Interface mutations in a nanobody against a bacterial DUF4177 protein

The surface this nanobody covers on its target, a bacterial DUF4177 domain-containing protein, takes in one face of a helix, a neighbouring strand and the loop that joins them. All structures and outcomes here are computed predictions, not measurements.

Target: MHDICVPIPHFKDNEIAEVEIKIGDKRSSFNFRVESFSWEFSDSDFSEVPIEQKIAHLRNNIESYDKGWELVQIFTPPQGSKYIQVLFRQRKLKE

Starting nanobody: EVQLLESGGGLVQPGGSLRLSCAASGRTNGIFTMAWFRQAPGKERELVSEIYPLDYANYADSVKGRFTISRDNSKNTLYLQMNSLKPEDTAVYYCNAIEYFGRSSSRYWGQGTLVTVSS

Here is the predicted structure of the unmutated complex.
Amino acid sequence: MHDICVPIPHFKDNEIAEVEIKIGDKRSSFNFRVESFSWEFSDSDFSEVPIEQKIAHLRNNIESYDKGWELVQIFTPPQGSKYIQVLFRQRKLKE
Amino acid sequence: EVQLLESGGGLVQPGGSLRLSCAASGRTNGIFTMAWFRQAPGKERELVSEIYPLDYANYADSVKGRFTISRDNSKNTLYLQMNSLKPEDTAVYYCNAIEYFGRSSSRYWGQGTLVTVSS
């Protein structure tokens, strides 16, 4: 059994990447999107927010996200980034 | 939108206690920070205390050890327990929430509840 990894090409916020995987006669289709959530919280009145609070907020955002989308990856934010990005996947249903 | 409604203010003698409540309603799932502010007559509004998702709390130096912020997530209600009240604590107390939703943030205020500490 062999696995392959193919990078998803860069795409813009608010875009959905459609991916079809064909192995023999079997096809699987997915939608991918990236969500951006707040990470810096500069609107707070106190100067620093402990990292545990930021992680809790991120978890709440992910857990409350549309259940039709599943978590794939959380991207490490660049130093000083205001946002943290999360990759979601949705299996396309045939009608 | 988030709506905030304070209650629990009143007249109390020095050394007394009050518990303020703030009921949050509407779209509350993006609220990151809730806080109490106060404004005394002739003064600017000042931060009293704030609370974060894991109940981490900060307090102004003037109220540390006397006031306790807390919340009940099942009721979407924020509390401020005020003990050992002083005349200097006389003010209108305001509930505040900061919502972070996606890339956006919004700050919401209640209408305030008056606390008077006097003999």
């Amino acid at each position: 059994m062999h696995d392959i990894c193919v990078p998803i090409p860069h795409f813009k916020d608010n875009e959905i990447a459609e991916v079809e995987i064909k192995i023999g006669d079997k096809r699987s289709s997915f939608n991918f999107r990236v969500e951006s959530f707040s990470w810096e919280f500069s609107d707070s009145d106190f100067s620093e927010v402990p990292i545990e609070q930021k992680i809790a907020h991120l978890r709440n955002n992910i857990e409350s996200y549309d259940k039709g989308w599943e978590l794939v990856q959380i991207f490490t934010p660049p130093q000083g980034s205001k946002y943290i990005q999360v990759l979601f996947r949705q299996r396309k249903l045939k009608e | 939108e988030v709506q905030l409604l304070e209650s629990g203010g009143g007249l109390v003698q020095p050394g007394g206690s009050l518990r303020l409540s703030c009921a949050a309603s509407g779209r509350t799932n993006g609220i990151f920070t809730m806080a109490w502010f106060r404004q005394a007559p002739g003064k600017e509004r000042e931060l009293v205390s704030e609370i974060y998702p894991l109940d981490y709390a900060n307090y102004a130096d003037s109220v540390k050890g006397r006031f306790t912020i807390s919340r009940d997530n099942s009721k979407n209600t924020l509390y401020l327990q005020m003990n050992s009240l002083k005349p200097e604590d006389t003010a209108v107390y305001y509930c505040n929430a900061i919502e972070y939703f996606g890339r956006s943030s919004s700050r919401y205020w209640g209408q305030g509840t008056l606390v008077t500490v006097s003999s």

Numbering is sequential along each chain, without an antibody scheme. Mutations are always in the binder, and each trial is compared with the template, the best design so far. At the start, the binder's CDR1 and CDR2 lie along the helix, its CDR3 meets the strand at target S36 and S38, and its framework L47 touches target D45 and F46 in the loop.

Trial 1 is L54->F in CDR2, which makes for a worse predicted binder. The leucine rests against E52, Q53 and A56 on the target helix. The variant cannot be placed reliably, so the idea that a rigid ring is too bulky here is only an inference.

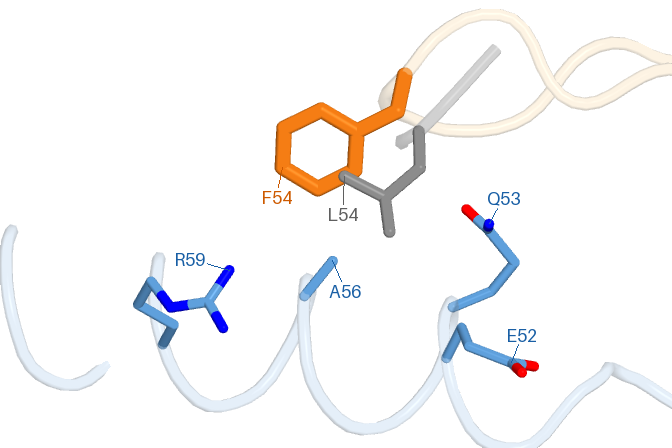
L54->F beside target E52, Q53, A56 and R59, with the old side chain gray, the new one orange and target residues blue. Here and below, any dashes link polar atoms that lie close in one sampled model; the description keeps to bonds found in a majority of the models.

Trial 2 combines P53->M in CDR2 with G102->L in CDR3, and binding is expected to increase. The proline touches only target Q53, while methionine reaches A56, H57 and N60. L102 keeps the glycine's backbone hydrogen bonding to target S38 and adds a side chain against target E35, F37 and Y65, plausibly burying nonpolar surface. The trial cannot separate their contributions, and both enter the template.

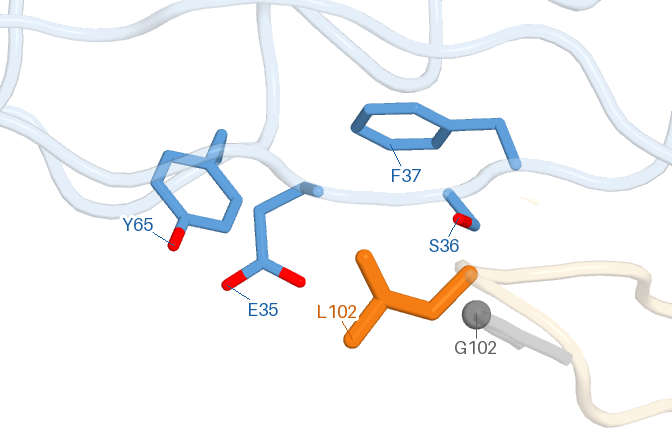
G102->L with target E35, S36, F37 and Y65.

Under G30->N in CDR1, trial 3, predicted affinity goes up. The glycine only grazes target H57, whereas the asparagine hydrogen-bonds to target N61 and S64, and binder F101 now also meets S64. A short amide seems well matched to this polar end of the helix. N30 is carried forward.

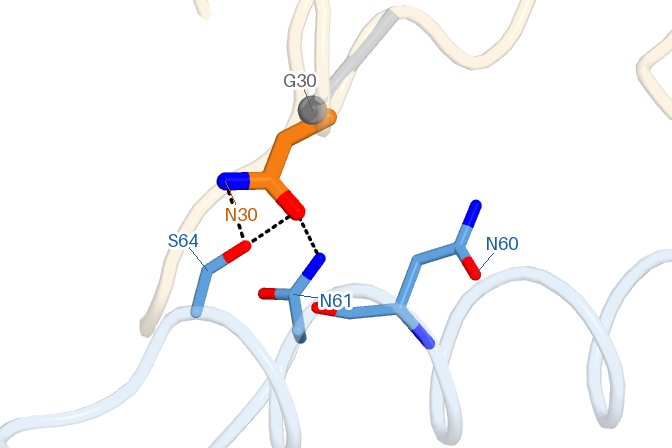
G30->N with target N60, N61 and S64.

In trial 4, F32->L in CDR1 leaves predicted binding about unchanged. The phenylalanine sits among target F41, V49, Q53 and H57, and leucine keeps only F41 and H57. The ring appears dispensable in this partly hydrophobic patch, but the template retains F32.

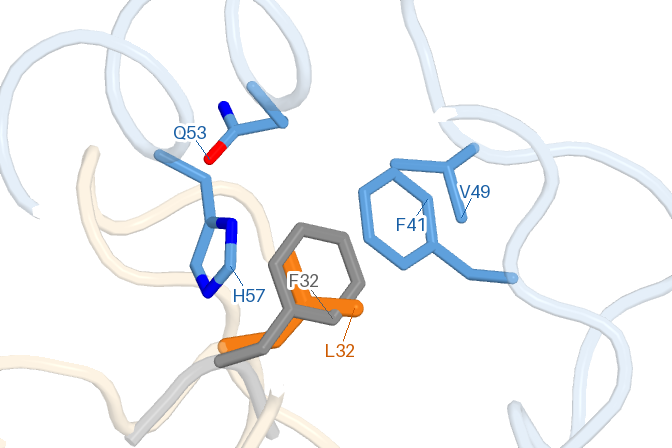
F32->L with target F41, V49, Q53 and H57.

With N30->G, M53->P and Y56->L together in trial 5, binding is expected to fall sharply. The mutations remove the asparagine bonded to target N61 and S64, the methionine along the helix and the CDR2 tyrosine against target P50. No dependable complex emerges. Losing N30 is a likely contributor given trial 3, but it is not isolated here.

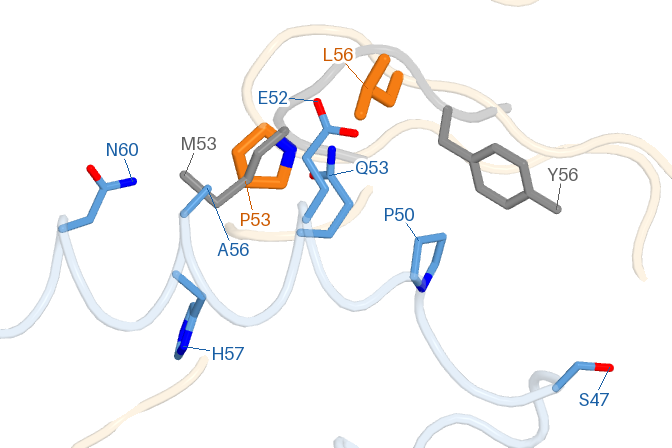
M53->P and Y56->L with target P50, Q53, A56, H57 and N60.

Under F101->H in CDR3, trial 6, modelled affinity drops steeply. The phenylalanine lies against target N61 and S64, while histidine finds no lasting contact. Binder N30 also loses its hydrogen bonds to those residues, suggesting that the larger, less polar ring supports it.

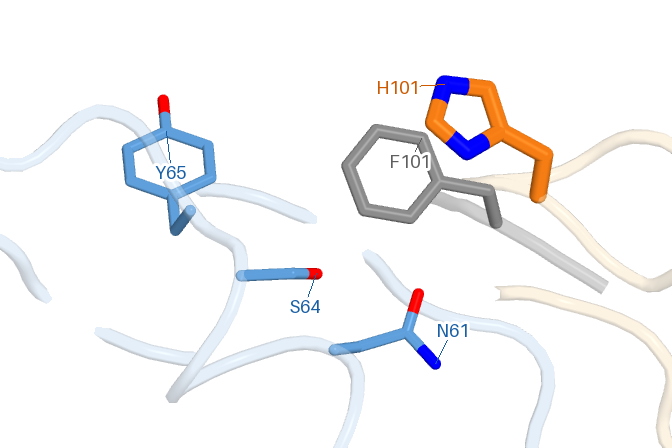
F101->H with target N61, S64 and Y65.

Trial 7, F101->Y, gives a binder predicted to be about as good as the template. Tyrosine preserves the contact with target N61 and S64 and adds a hydrogen bond to the S64 backbone. That bond may merely repay the cost of taking the hydroxyl out of water. F101 stays.

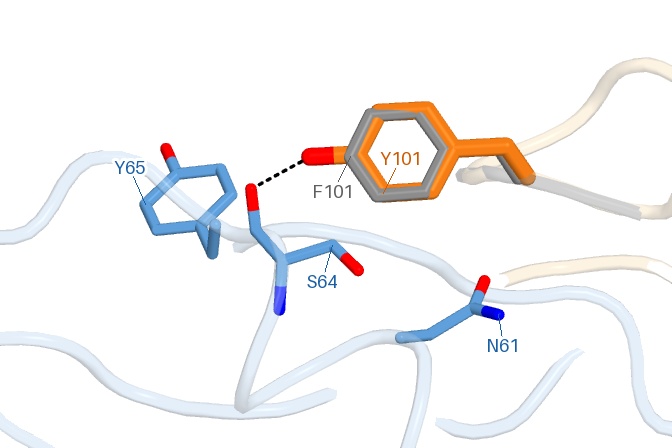
F101->Y with target N61, S64 and Y65.

With I98->T in CDR3, trial 8, binding is expected to stay roughly level. Isoleucine leans on target D43, which the smaller threonine hardly reaches, and binder R107 loses its hydrogen bond to the D43 backbone. These contacts seem to matter little in this template, which keeps I98.

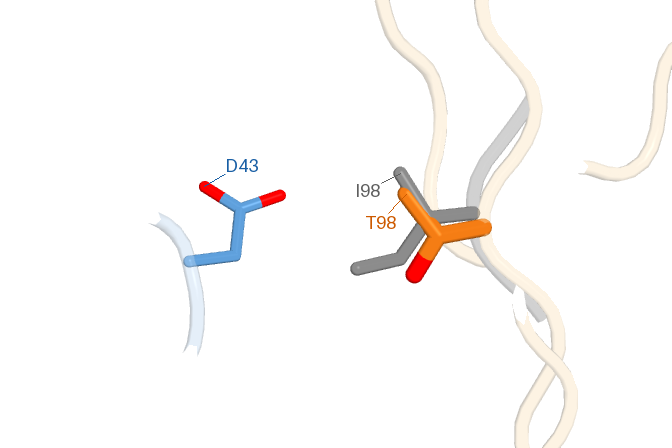
I98->T with target D43.

Under F32->Y, trial 9, predicted affinity falls a long way. Of the phenylalanine's partners, tyrosine keeps only target H57, giving up F41, V49 and Q53, and binder N30 loses its bonds to target N61 and S64. The hydroxyl probably fits poorly among nonpolar neighbours and displaces CDR1.

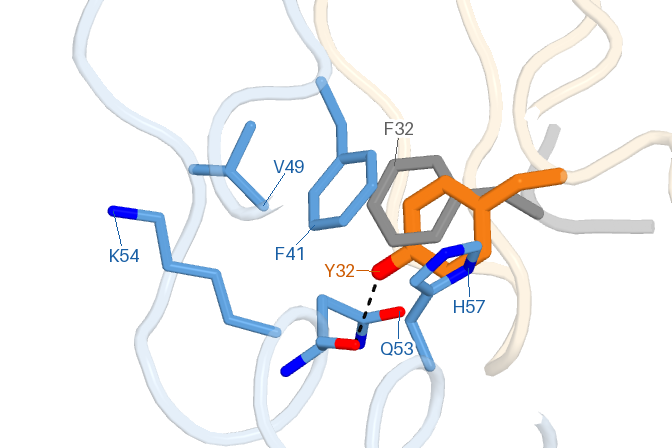
F32->Y with target F41, V49, Q53, K54 and H57.

Trial 10 brings together F32->L and T33->V in CDR1 and Y56->D in CDR2, making for a better predicted binder. L32 contacts target F41, V49 and H57. V33 meets target F46, where threonine has no stable partner, and binder A35 joins it. D56 trades the tyrosine's contact with target P50 for a hydrogen bond to Q53, while binder E50 and Y52 lose theirs to target S44. F32->L is neutral alone, so the gain may come from the other mutations or from the combination. All three enter the template.

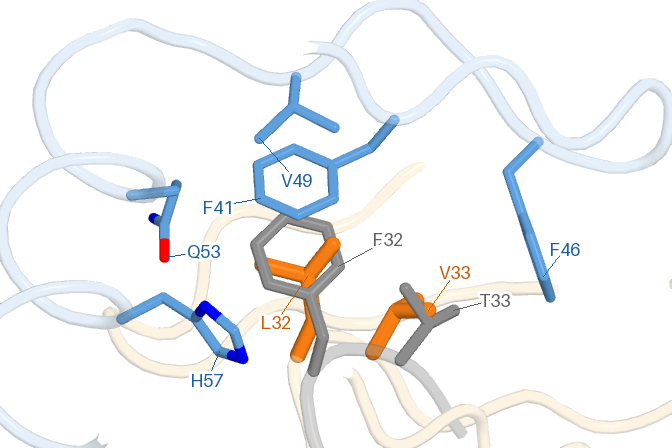
F32->L and T33->V with target F41, F46, V49, Q53 and H57.

With L32->I, I98->K and Y100->F in trial 11, binding is expected to decrease greatly. I32 misses target V49, and K98 forms a salt bridge with target D43 but abandons the isoleucine's contact with F46. In CDR3, F100 keeps the tyrosine's contacts with target S38, F41, H57 and N61. Binder A35, F37 and L47 also leave target F46, so the salt bridge seems poor compensation for the lost hydrophobic cover, though no single mutation can be blamed.

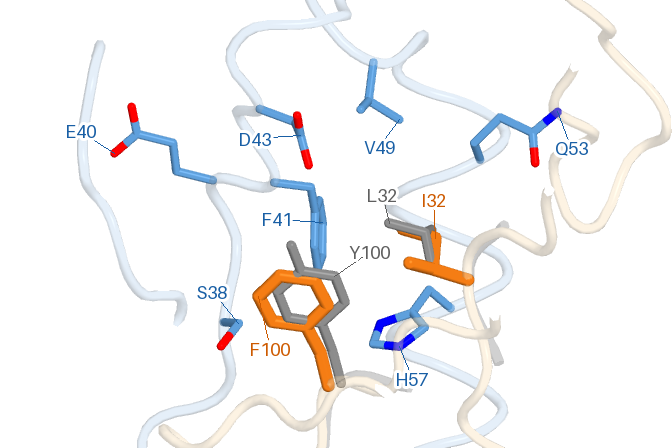
Y100->F and L32->I with target S38, F41, D43, V49 and H57.

Under R27->G in CDR1 and Y100->I, trial 12, computed affinity goes far down. R27 has no persistent target contact, while Y100 spans target S38, F41 and H57. The variant has no trustworthy placement. Losing the ring between strand and helix is a plausible cause, although glycine could also loosen CDR1.

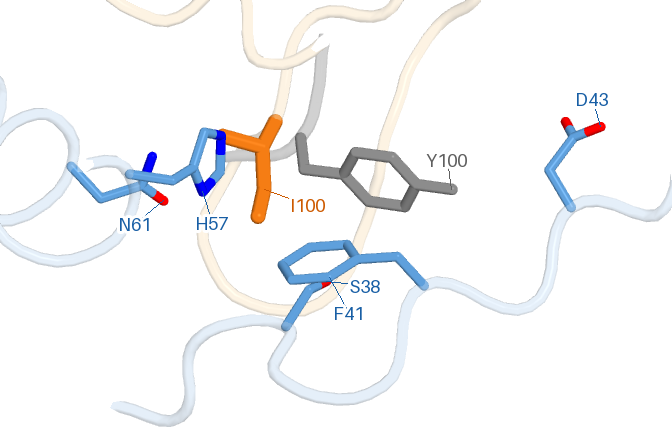
Y100->I, laid onto the template's pose, with target S38, F41, D43, H57 and N61.

Trial 13, L32->V, makes for a much worse predicted binder. Valine keeps target F41 and H57 but misses V49, and binder F37 and L47 come away from target F46. The isoleucine variant shows similar losses, suggesting that side chains branched next to the backbone fit badly here. Losing V49 cannot be the whole explanation, since trial 4 tolerates it.

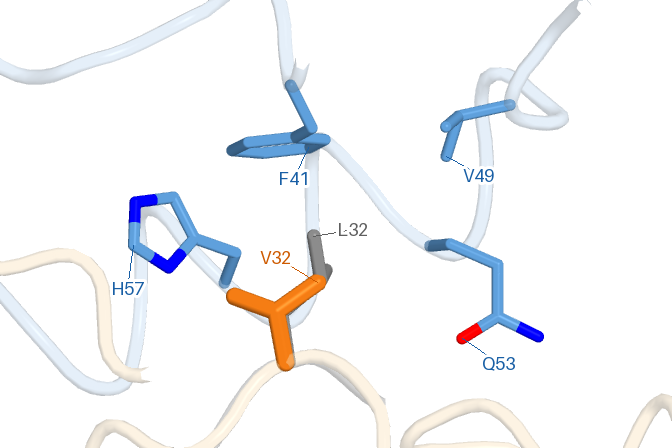
L32->V with target F41, V49, Q53 and H57.

With R27->L and F101->D in trial 14, binding is expected to weaken markedly. Neither residue at position 27 holds a target contact. Unlike the ring it replaces, D101 scarcely meets target N61 and leaves S64, and binder N30 loses its bond to S64. The resemblance to trial 6 points to position 101, without proving it.

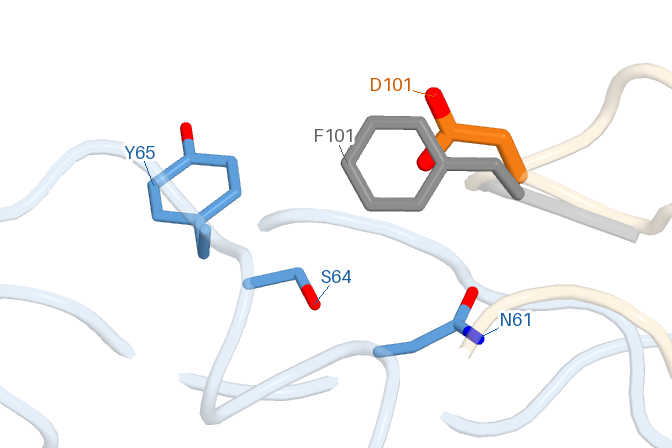
F101->D with target N61, S64 and Y65.

Under F101->L, trial 15, predicted affinity is far lower. Leucine only brushes target N61 and loses S64, binder N30 loosens from N61, and binder L102 leaves target E35. Hydrophobicity alone appears insufficient, since only the six-membered rings of phenylalanine and tyrosine hold this position.

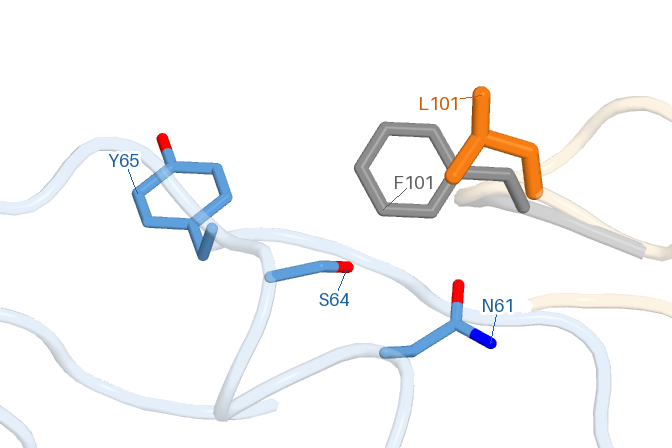
F101->L with target N61, S64 and Y65.

Trial 16, M53->P, restores the starting residue and makes for a better predicted binder. Proline touches only target Q53, surrendering the methionine's contacts with A56, H57 and N60, while binder F101 gains target Y65. The contacts do not readily explain the gain, though proline may stiffen CDR2 usefully. This also hints that L102 drives the improvement in trial 2. P53 returns to the template.

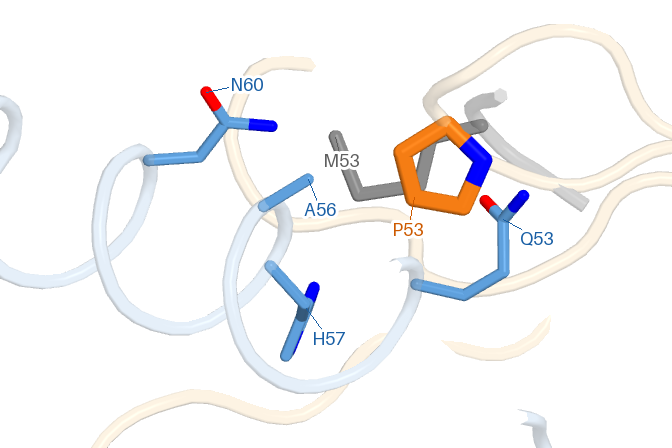
M53->P with target Q53, A56, H57 and N60.

With L54->S in trial 17, binding is expected to drop substantially. Serine hydrogen-bonds to target Q53 but gives up the leucine's packing on E52, Q53 and A56, and binder P53 and D56 stop packing against Q53. Taken with trial 1, this suggests the site suits a medium-sized aliphatic side chain.

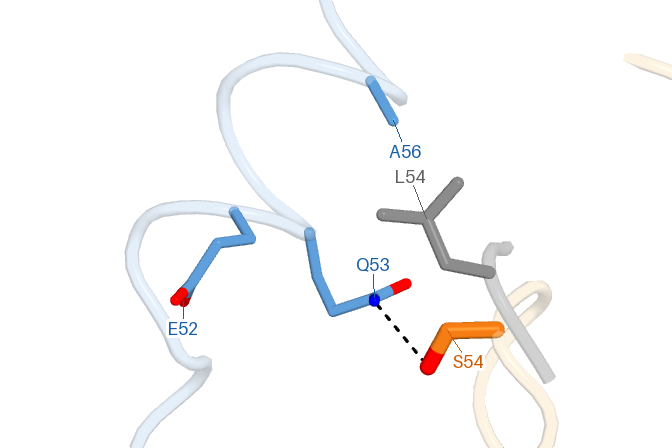
L54->S with target E52, Q53 and A56.

Under Y100->N, F101->L and R103->S, all in CDR3 in trial 18, modelled affinity goes down heavily. N100 hydrogen-bonds to target S38 and H57, but L101 again makes only glancing contact with N61. S103 keeps target Y83 while losing the arginine's salt bridge to D13 and its contact with S36. F101->L is very damaging alone, so the cost of the other mutations is unknown.

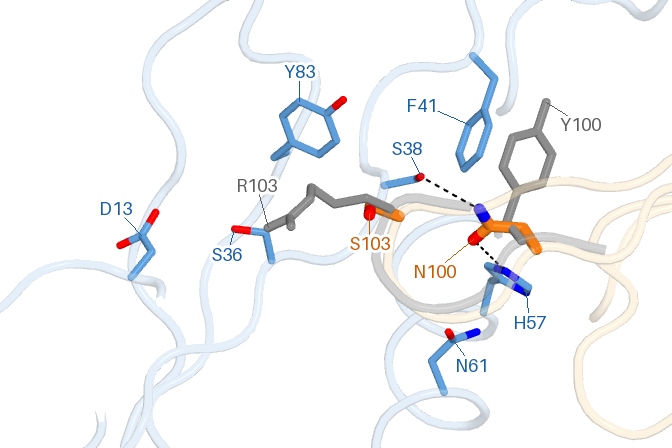
Y100->N and R103->S with target D13, S36, S38, F41, H57 and Y83.

The best design overall is the template from trial 16, carrying G30->N, F32->L, T33->V, Y56->D and G102->L. It is predicted to bind far better than the start, and its interface is modelled with confidence.

Final nanobody: EVQLLESGGGLVQPGGSLRLSCAASGRTNNILVMAWFRQAPGKERELVSEIYPLDDANYADSVKGRFTISRDNSKNTLYLQMNSLKPEDTAVYYCNAIEYFLRSSSRYWGQGTLVTVSS

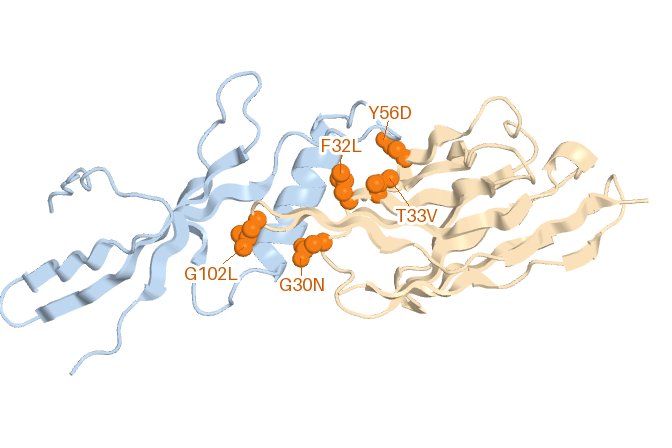
The whole final complex, with the target pale blue, the binder pale orange and side chains that differ from the start as orange spheres.

Along the target helix, the predictions favor asparagine at binder position 30 and phenylalanine or tyrosine at 101, both facing target N61 and S64, with proline at 53 and leucine at 54 against target Q53. Near target F41 and H57, they favor leucine at binder position 32, or phenylalanine in the earlier template. Nonpolar cover for target F46, from binder V33, A35, F37 and L47, accompanies the best design. At the strand, that design has binder Y100 against target S38, L102 pairing backbones with S38, and R103 bridging to target D13, though none of these is tested alone.

The predictions disfavor tyrosine, valine and probably isoleucine at binder position 32, phenylalanine or serine at 54, and histidine, leucine and probably aspartate at 101. They also warn against giving up well-fitted nonpolar packing for an extra hydrogen bond or salt bridge.